The target is a stress-response A/B barrel domain-containing protein from Alphaproteobacteria.

Target sequence: MAIEHIVLLEKKDDATDDQTQAALAGIKSLKEKIPGVLEVKISDNITDRAPYSHGAIITMQDRETLAGYGPHPAHQEVLQLLDPVAANLVVVDIEI

Starting nanobody, numbered sequentially along the chain: QVQLQESGGGLVQAGGSLRLSCAVSGSTFLVKAVGWYRQAPGKQREFVASIDKRGSTEYRDSVKGRFTISRDNAKNTVYLQMNSLKPEDTAVYYCNAVVMGFGVNGEDEDYWGQGTQVTVSS

Co-folded model of the target and the binder:
């Protein structure tokens, strides 16, 4: 069964547009770099109900893909790109 | 990916006060909570205080009312204000961070600083 890896990103006040776009590009690239990642959707939060600037849904083939996702070098690189950008990150994993 | 650096330890007379600092660097957005533990020679490391992202605090019973944990998000620094110090508070104090894990089952991971010595004399 597929995994939807759901991420809400809260940006730092001092994150630059260049830093933000580099992090978003890194996240989008995970589809090509991590086996079993089937789709990456990420876009701006269009409302102001909560302090999250972006929402992402990363579709993964199975639980085995999720287990390999965290330690994968491409994912570790994305976390480094997020260091100057992210104030907070919320993650939920659901199985469909 | 998270580094912790304690400072502010030292020698103080009983009844005195000391403020410890824990500077947090690296992937700070993954940090769920920061806390303090202490260890006296020959004893097990014991919990002292913690503060989570929402500002919720927890204290060991023996330090309640004497110690206060707080956070400065702009500096990525957590403080432990220690008042009414007693000789039994003498220990190495370690900063701890609980960090969101992305490994199998998504379990959180603990990161530790080097420790800072607190010595309370009569």
């Amino acid at each position: 069964m597929a995994i939807e890896h759901i991420v809400l990103l809260e940006k730092k006040d001092d994150a630059t547009d260049d830093q933000t776009q580099a992090a978003l590009a890194g996240i989008k690239s995970l589809k090509e770099k991590i086996p079993g990642v089937l789709e990456v959707k990420i876009s701006d939060n269009i409302t102001d109900r909560a302090p999250y600037s972006h929402g992402a849904i990363i579709t993964m083939q199975d639980r085995e893909t999720l287990a390999g996702y965290g330690p994968h070098p491409a994912h570790q690189e994305v976390l480094q790109l997020l260091d100057p950008v992210a104030a907070n990150l919320v993650v939920v994993d659901i199985e469909i | 990916q998270v580094q912790l650096q304690e400072s502010g330890g030292g020698l103080v007379q009983a009844g005195g006060s000391l403020r410890l600092s824990c500077a947090v660097s690296g992937s700070t957005f993954l940090v769920k909570a920061v806390g303090w533990y202490r260890q006296a020679p020959g004893k097990q490391r014991e919990f002292v205080a913690s503060i989570d992202k929402r500002g919720s605090t927890e204290y060991r019973d023996s330090v309640k009312g004497r110690f206060t944990i707080s956070r400065d998000n702009a500096k990525n620094t957590v403080y432990l204000q220690m008042n009414s110090l007693k000789p039994e508070d003498t220990a190495v104090y370690y900063c701890n961070a609980v960090v969101m894990g992305f490994g199998v089952n998504g379990e959180d991971e603990d990161y530790w600083g080097q420790g800072t010595q607190v010595t309370v004399s009569s």

All structures and binding outcomes here are computed predictions, and none is a laboratory measurement.

## Step 1: V104T

The starting nanobody is the first baseline. Its V104, in CDR3, only grazes A67 on a target helix, and is replaced by threonine, a polar residue of similar shape. The predicted consequence for complex formation is no real difference.

T104 rests against target R63 and A67, but this modest extra contact apparently adds little. The baseline keeps V104.

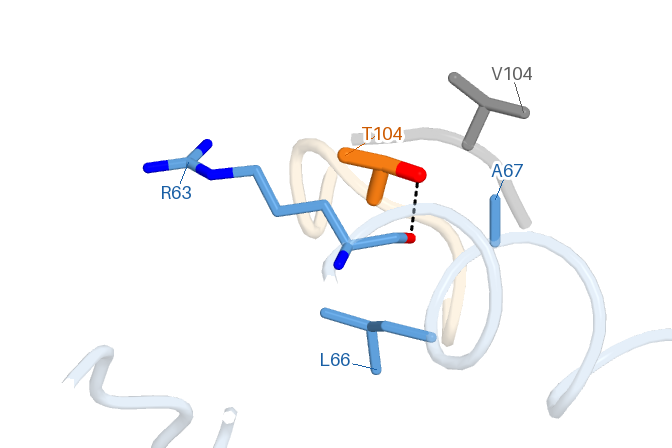
V104T near target R63, L66 and A67, with the old side chain in gray, the new one in orange and target residues in blue. Only one of the repeated predictions is pictured each time, with dashes for its possible hydrogen bonds; only those that persist from model to model count as bonds in the text.

## Step 2: F29P

Binder F29, in CDR1, lies across a largely hydrophobic target patch formed by L79, L82, D83, A86 and L89. Predicted affinity following F29P turns out lower.

The variant cannot be placed on the target with confidence, so its contacts are unknown. Proline removes the broad aromatic surface and constrains the loop backbone, and either change could be responsible. F29 stays.

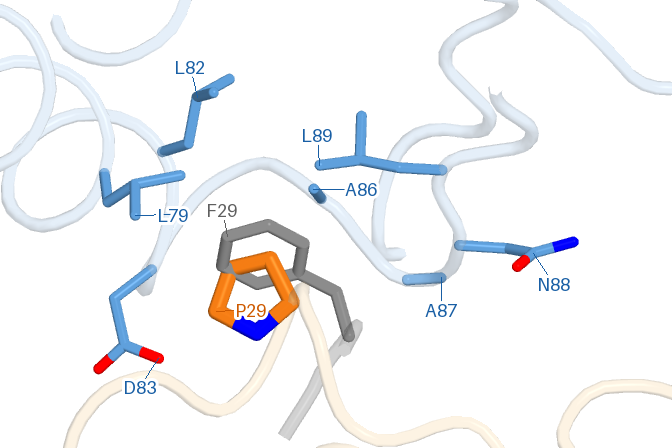
F29P beside the target patch that includes L79, L82, D83, A86 and L89.

## Step 3: S27D

Binder S27, also in CDR1, hydrogen-bonds to D83 on a target helix. Against the target, the S27D variant is predicted to perform worse than the baseline.

D27 makes no lasting contact with the target. The substitution trades a hydrogen-bond donor for a negative charge beside another negative charge, so repulsion is a likely cause. S27 is retained.

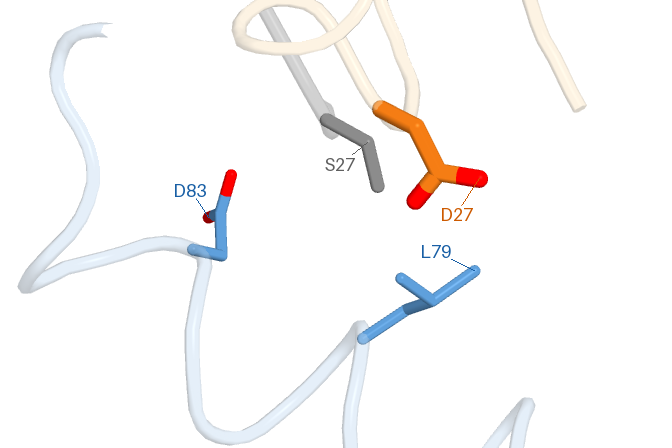
S27D with target L79 and D83.

## Step 4: F102N

Binder F102, in CDR3, fits among target G70, H75 and L79 on the helical side and H5 and V91 on the strands. Carrying F102N, the binder is impaired in predicted binding relative to the baseline.

N102 hydrogen-bonds to target Q76, and binder L30 settles against target L79, but the ring's packing is gone. A small amide probably cannot make up for the surface an aromatic side chain buries here. F102 stays.

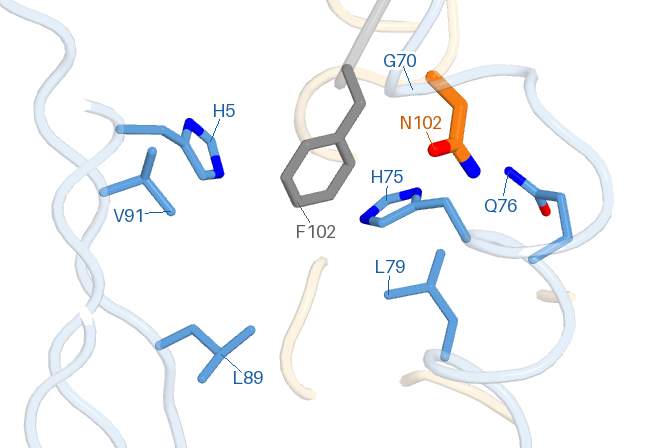
F102N among target H5, G70, H75, Q76, L79 and V91.

## Step 5: L30E

Binder L30, in CDR1, makes only glancing contact with target L79 and L89. The computed consequence of L30E for complex formation is a large loss.

No reliable binding pose emerges, and the leucine's light contacts do not explain so large an effect. A carboxylate may be costly beside the hydrophobic patch, or L30 may help shape its own loop. The baseline is unchanged.

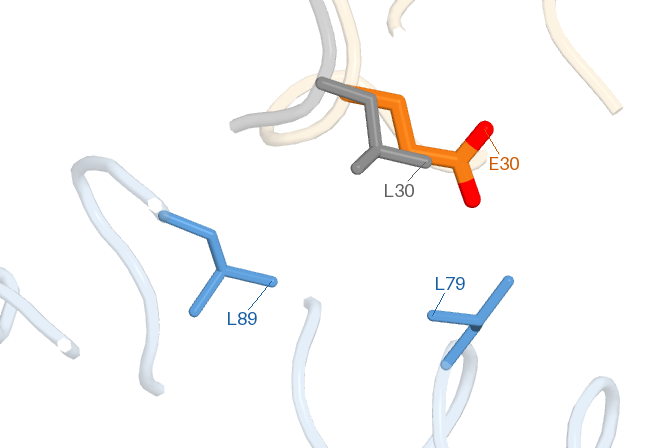
L30E near target L79 and L89.

## Step 6: V104R

Binder V104, with its faint contact to target A67, now becomes arginine. Predicted affinity following V104R turns out higher.

R104 packs against A67 and forms a salt bridge with E64 on the same target helix. Arginine offers both a long stem for packing and a positive tip for the carboxylate. Threonine also touched A67 without benefit, so the charge pair is the likelier source of the gain. V104R enters the baseline.

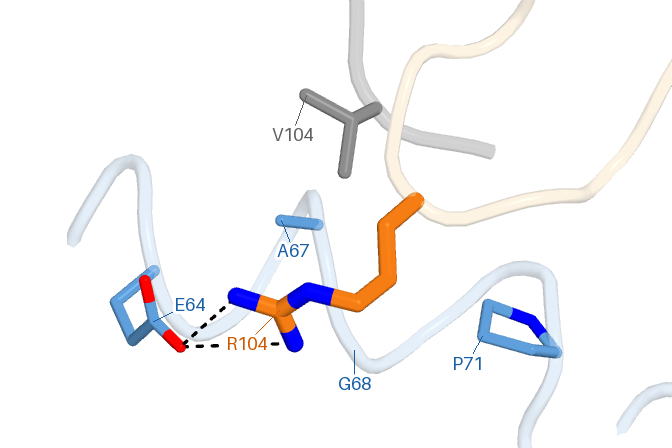
V104R with target E64, A67, G68 and P71.

## Step 7: F102L and R104Y

Both substitutions fall in CDR3. In the present baseline, F102 contacts target G70, H75 and L79, while R104 pairs with target E64 and leans on A67. The double variant is predicted to perform worse against the target than the baseline.

L102 keeps H75 and L79 but misses G70. Y104 hydrogen-bonds to target R63 and packs against R63 and A67, giving up the salt bridge. In CDR2, binder K53 also stops packing against target N88. Either the smaller side chain at 102 or the lost charge at 104 could account for the decline. Neither substitution is kept.

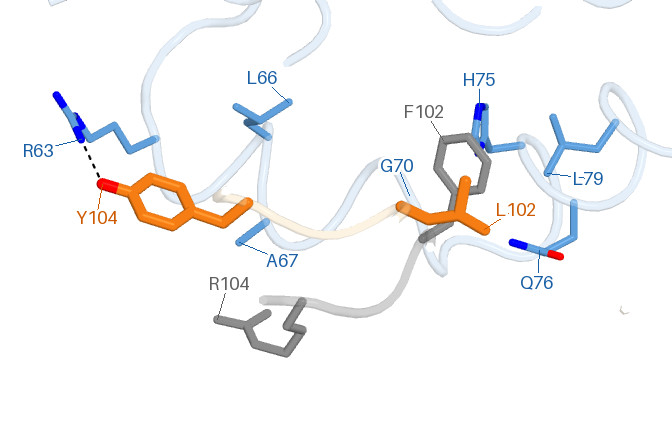
F102L and R104Y with target R63, A67, G70, H75 and L79.

## Step 8: K53H and R104I

Binder K53 reaches a target strand, where it packs against N88 and hydrogen-bonds to both N88 and the backbone of L89. R104 supplies the salt bridge to target E64. Carrying K53H and R104I, the binder is expected to bind less well than the baseline.

H53 finds no stable partner, perhaps because histidine lacks lysine's reach. I104 lies against target R63, L66 and A67 but cannot pair with E64. Binder F29 also loses contact with target N88, and F102 with target G70. Polar links disappear at both substituted sites, so their costs cannot be separated. K53 and R104 remain.

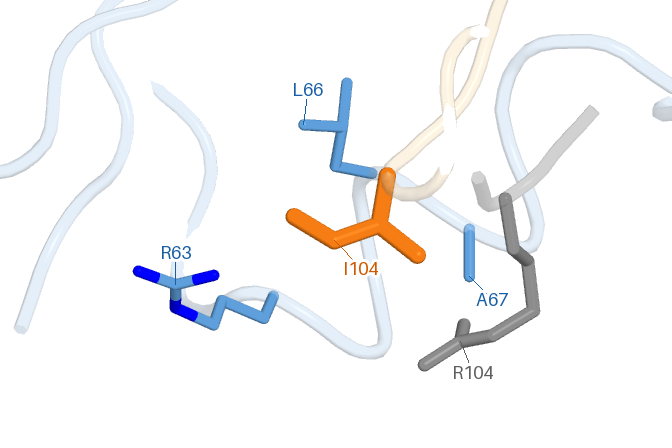
R104I near target R63, L66 and A67, with the old binder superimposed on the new pose.

## Step 9: S27R and F29V

In CDR1, S27 hydrogen-bonds to target D83, and F29 covers the patch from target L79 to L89. Together, S27R and F29V bring a large predicted loss in complex formation.

R27 forms a salt bridge with D83, hydrogen-bonds to target Q76 and touches L79, whereas V29 reaches only target A86 and L89. The binder shifts, bringing its L30 against L79. It also loses the hydrogen bond from K53 to target N88, the contact of F102 with L79, and the salt bridge from R104 to target E64. A valine too small for the patch could explain this movement, although the paired change cannot establish that. The baseline stands.

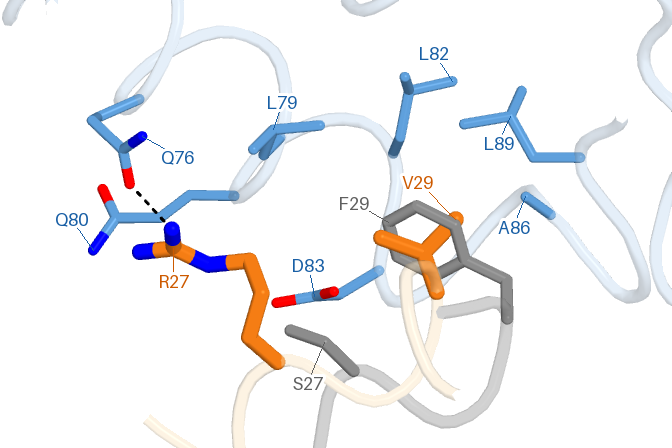
S27R and F29V with target Q76, L79, L82, D83, A86 and L89.

## Step 10: R104F

Binder R104, which pairs with target E64 and rests on A67, is this time replaced alone. Predicted affinity following R104F turns out lower.

F104 packs against target R63 and A67 but has no charge to offer E64. This supports the inference that arginine's advantage is electrostatic and that bulk alone cannot reproduce it. R104 stays.

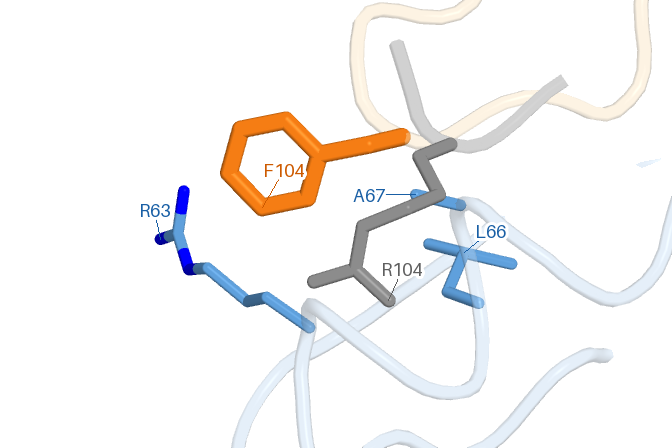
R104F near target R63, L66 and A67, with the old binder superimposed on the new pose.

## Step 11: F102W

Binder F102 currently touches target G70, H75 and L79. Against the target, the F102W variant is predicted to perform better than the baseline.

W102 keeps those contacts and also reaches target H5 and V91, which the phenylalanine touched in the starting design but not once R104 was present. The larger indole probably spans the space between helix and strands more completely. F102W joins V104R in the baseline.

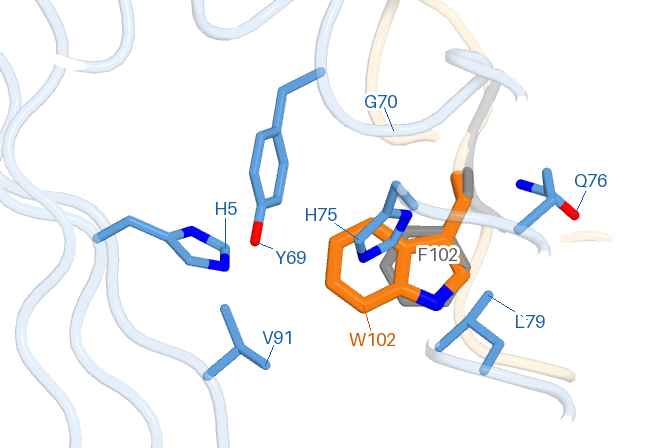
F102W among target H5, G70, H75, L79 and V91.

## Step 12: S27N and L30H

Binder S27 hydrogen-bonds to target D83, while L30 just brushes target L89. Carrying S27N and L30H, the binder is severely impaired in predicted binding.

Its placement is too uncertain for contacts to be read. The result resembles that of L30E and is consistent with position 30 tolerating polar residues poorly, but S27N may contribute as well. Both substitutions are discarded.

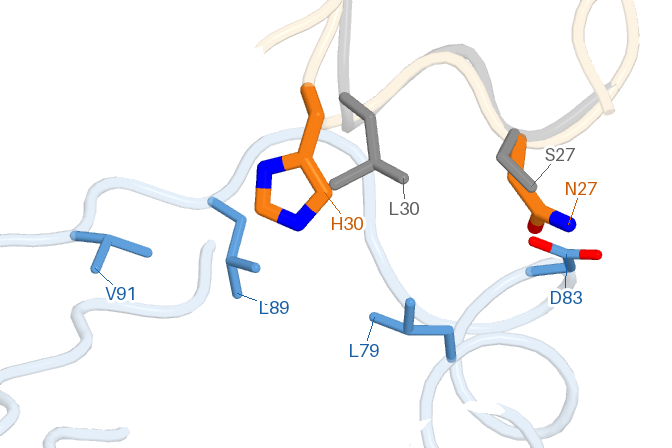
S27N and L30H near target L79, D83, L89 and V91, with the variant superimposed on the earlier design's pose.

## Step 13: S27T and F29L

Binder S27 bonds to target D83, and F29 now contacts target L79, L82, D83, A86, A87 and L89. For S27T with F29L, the predicted consequence for complex formation is a large loss.

T27 touches L79 but makes no bond to D83, and L29 retains only L82, A86 and L89. CDR3 loosens too: W102 loses target L79 and V91, and R104 loses target A67. As in step 9, a smaller residue at 29 accompanies disruption elsewhere, suggesting that the ring helps seat the whole binder, though position 27 again changes alongside it. Neither substitution is carried forward.

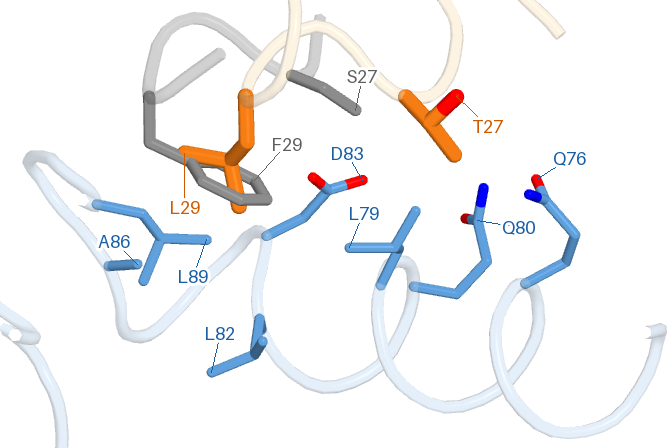
S27T and F29L with target L79, L82, D83, A86 and L89.

## Step 14: F29W

Binder F29, spread over the same patch from target L79 to L89, becomes tryptophan. Predicted affinity following F29W turns out essentially unchanged.

W29 preserves the packing and adds a hydrogen bond to target D83, while binder W102 gains contact with target L89. The patch evidently accepts either ring, and the contacts do not show why the additions bring no clear benefit. The baseline keeps F29.

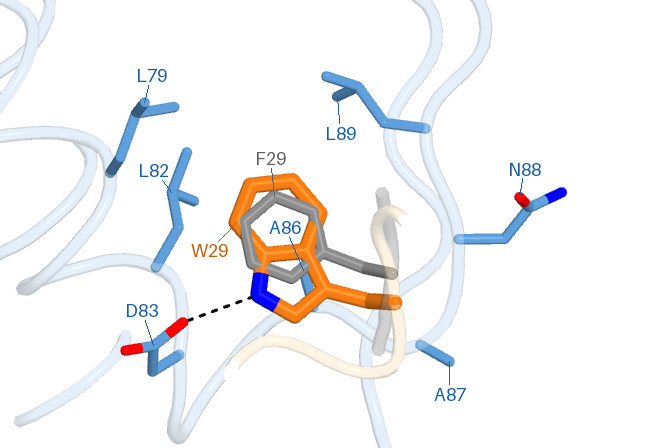
F29W against target L79, L82, D83, A86, A87 and L89.

## Step 15: W102Y

Binder W102 sits among target H5, G70, H75, L79 and V91. Against the target, the W102Y variant is predicted to perform worse than the baseline.

Y102 keeps most of these neighbors but loses V91. A single ring probably fills the site less well than the indole, and the hydroxyl shows no compensating hydrogen bond to the target. W102 stays.

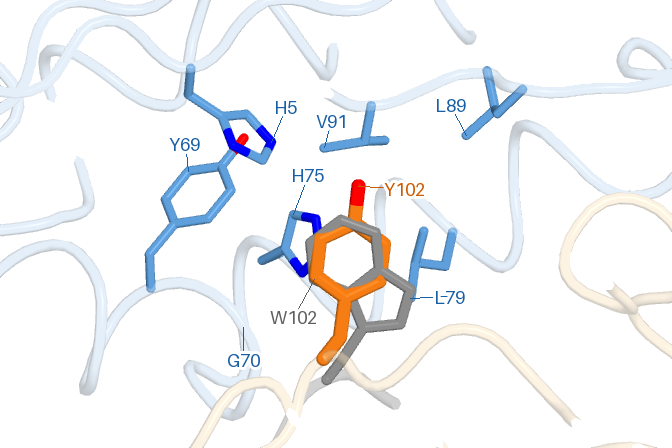
W102Y among target H5, G70, H75, L79 and V91.

## Step 16: W102F and R104I

In CDR3, W102 spans the site from target H75 to V91, and R104 pairs with target E64. Carrying W102F and R104I, the binder is greatly impaired in predicted binding relative to the baseline.

F102 touches only target H75 and L79, and I104 packs against target R63, L66 and A67 without a salt bridge. Steps 10 and 11 favor arginine and tryptophan individually, so both substitutions probably contribute. The baseline is unchanged.

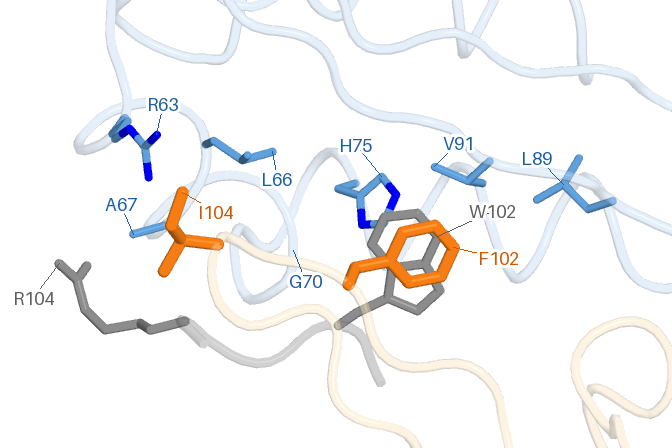
W102F and R104I with target R63, L66, A67, G70, H75 and V91.

## Step 17: S27R and F29W

Binder S27 hydrogen-bonds to target D83, and F29 covers the adjoining hydrophobic patch. The predicted consequence of S27R with F29W for complex formation is a gain.

R27 forms a salt bridge with D83, while W29 covers the patch and hydrogen-bonds to that same aspartate. Binder W102 also picks up target L89. Because F29W alone made no clear difference, the gain appears to need R27, though it may depend on the pair. The contrast with step 9 suggests that the salt bridge helps when a large ring at 29 holds the loop in place. Both substitutions enter the baseline.

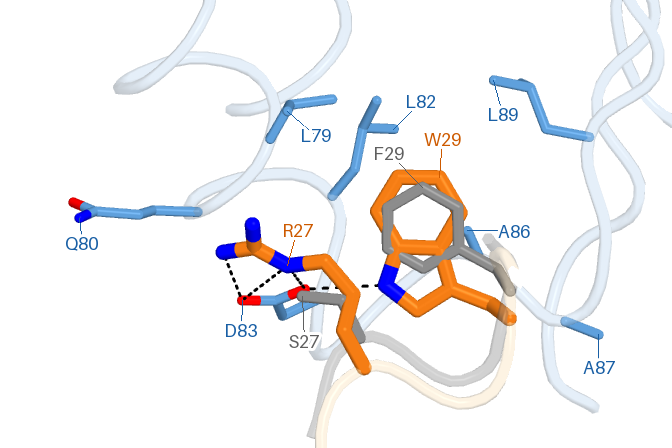
S27R and F29W with target L79, L82, D83, A86, A87 and L89.

## Step 18: W102Y

With R27 and W29 in place, binder W102 contacts target H5, G70, H75, L79 and L89. Predicted affinity following W102Y turns out much lower.

Y102 retains G70, H75 and L79 but loses the strand residues H5 and L89. As in step 15, tyrosine seems less able to span helix and strands, and the changes in CDR1 do not rescue it. W102 is retained.

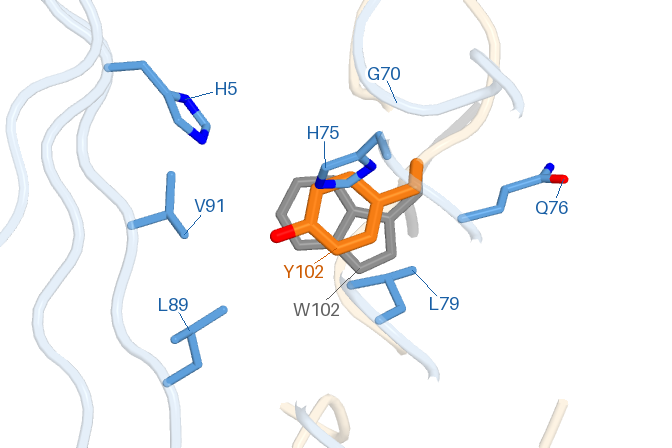
W102Y with target H5, G70, H75, L79, L89 and V91.

## The resulting design

The best design is the baseline from step 17, carrying S27R, F29W, F102W and V104R. It is predicted to bind far better than the starting nanobody, and its interface is modelled with confidence.

Final sequence: QVQLQESGGGLVQAGGSLRLSCAVSGRTWLVKAVGWYRQAPGKQREFVASIDKRGSTEYRDSVKGRFTISRDNAKNTVYLQMNSLKPEDTAVYYCNAVVMGWGRNGEDEDYWGQGTQVTVSS

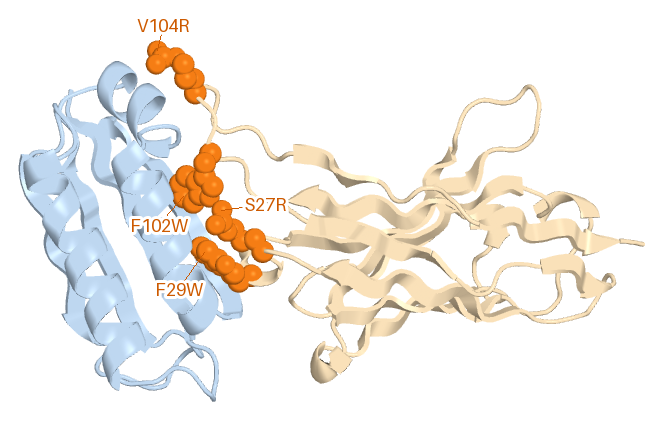
The whole final complex, with the target in pale blue, the binder in pale orange and the side chains that differ from the start as orange spheres.

## What this target wants from a binder

The predictions favor large aromatic side chains at binder positions 29 and 102. Position 29 covers target L79, L82, D83, A86, A87 and L89, and accepts phenylalanine or tryptophan. Position 102 prefers tryptophan, which reaches from target G70, H75 and L79 across to H5 and L89.

They also favor positive charges beside this core: arginine at binder 104 for target E64, and arginine at 27, accompanied by W29, for target D83. Along the target strand, binder K53 hydrogen-bonds to the backbone of A87 and packs against N88, while binder M100 rests on L89 and V91. Both are reasonable to keep, though K53 was never changed alone and M100 never changed at all.

The predictions disfavor acidic residues at binder 27 or 30, proline at 29, smaller side chains at 102 and uncharged replacements for R104. Less certainly, because they were tried only in pairs, they also argue against valine or leucine at 29 and histidine at 30 or 53. Leucine remains the safest choice at 30, despite how little of the target it touches.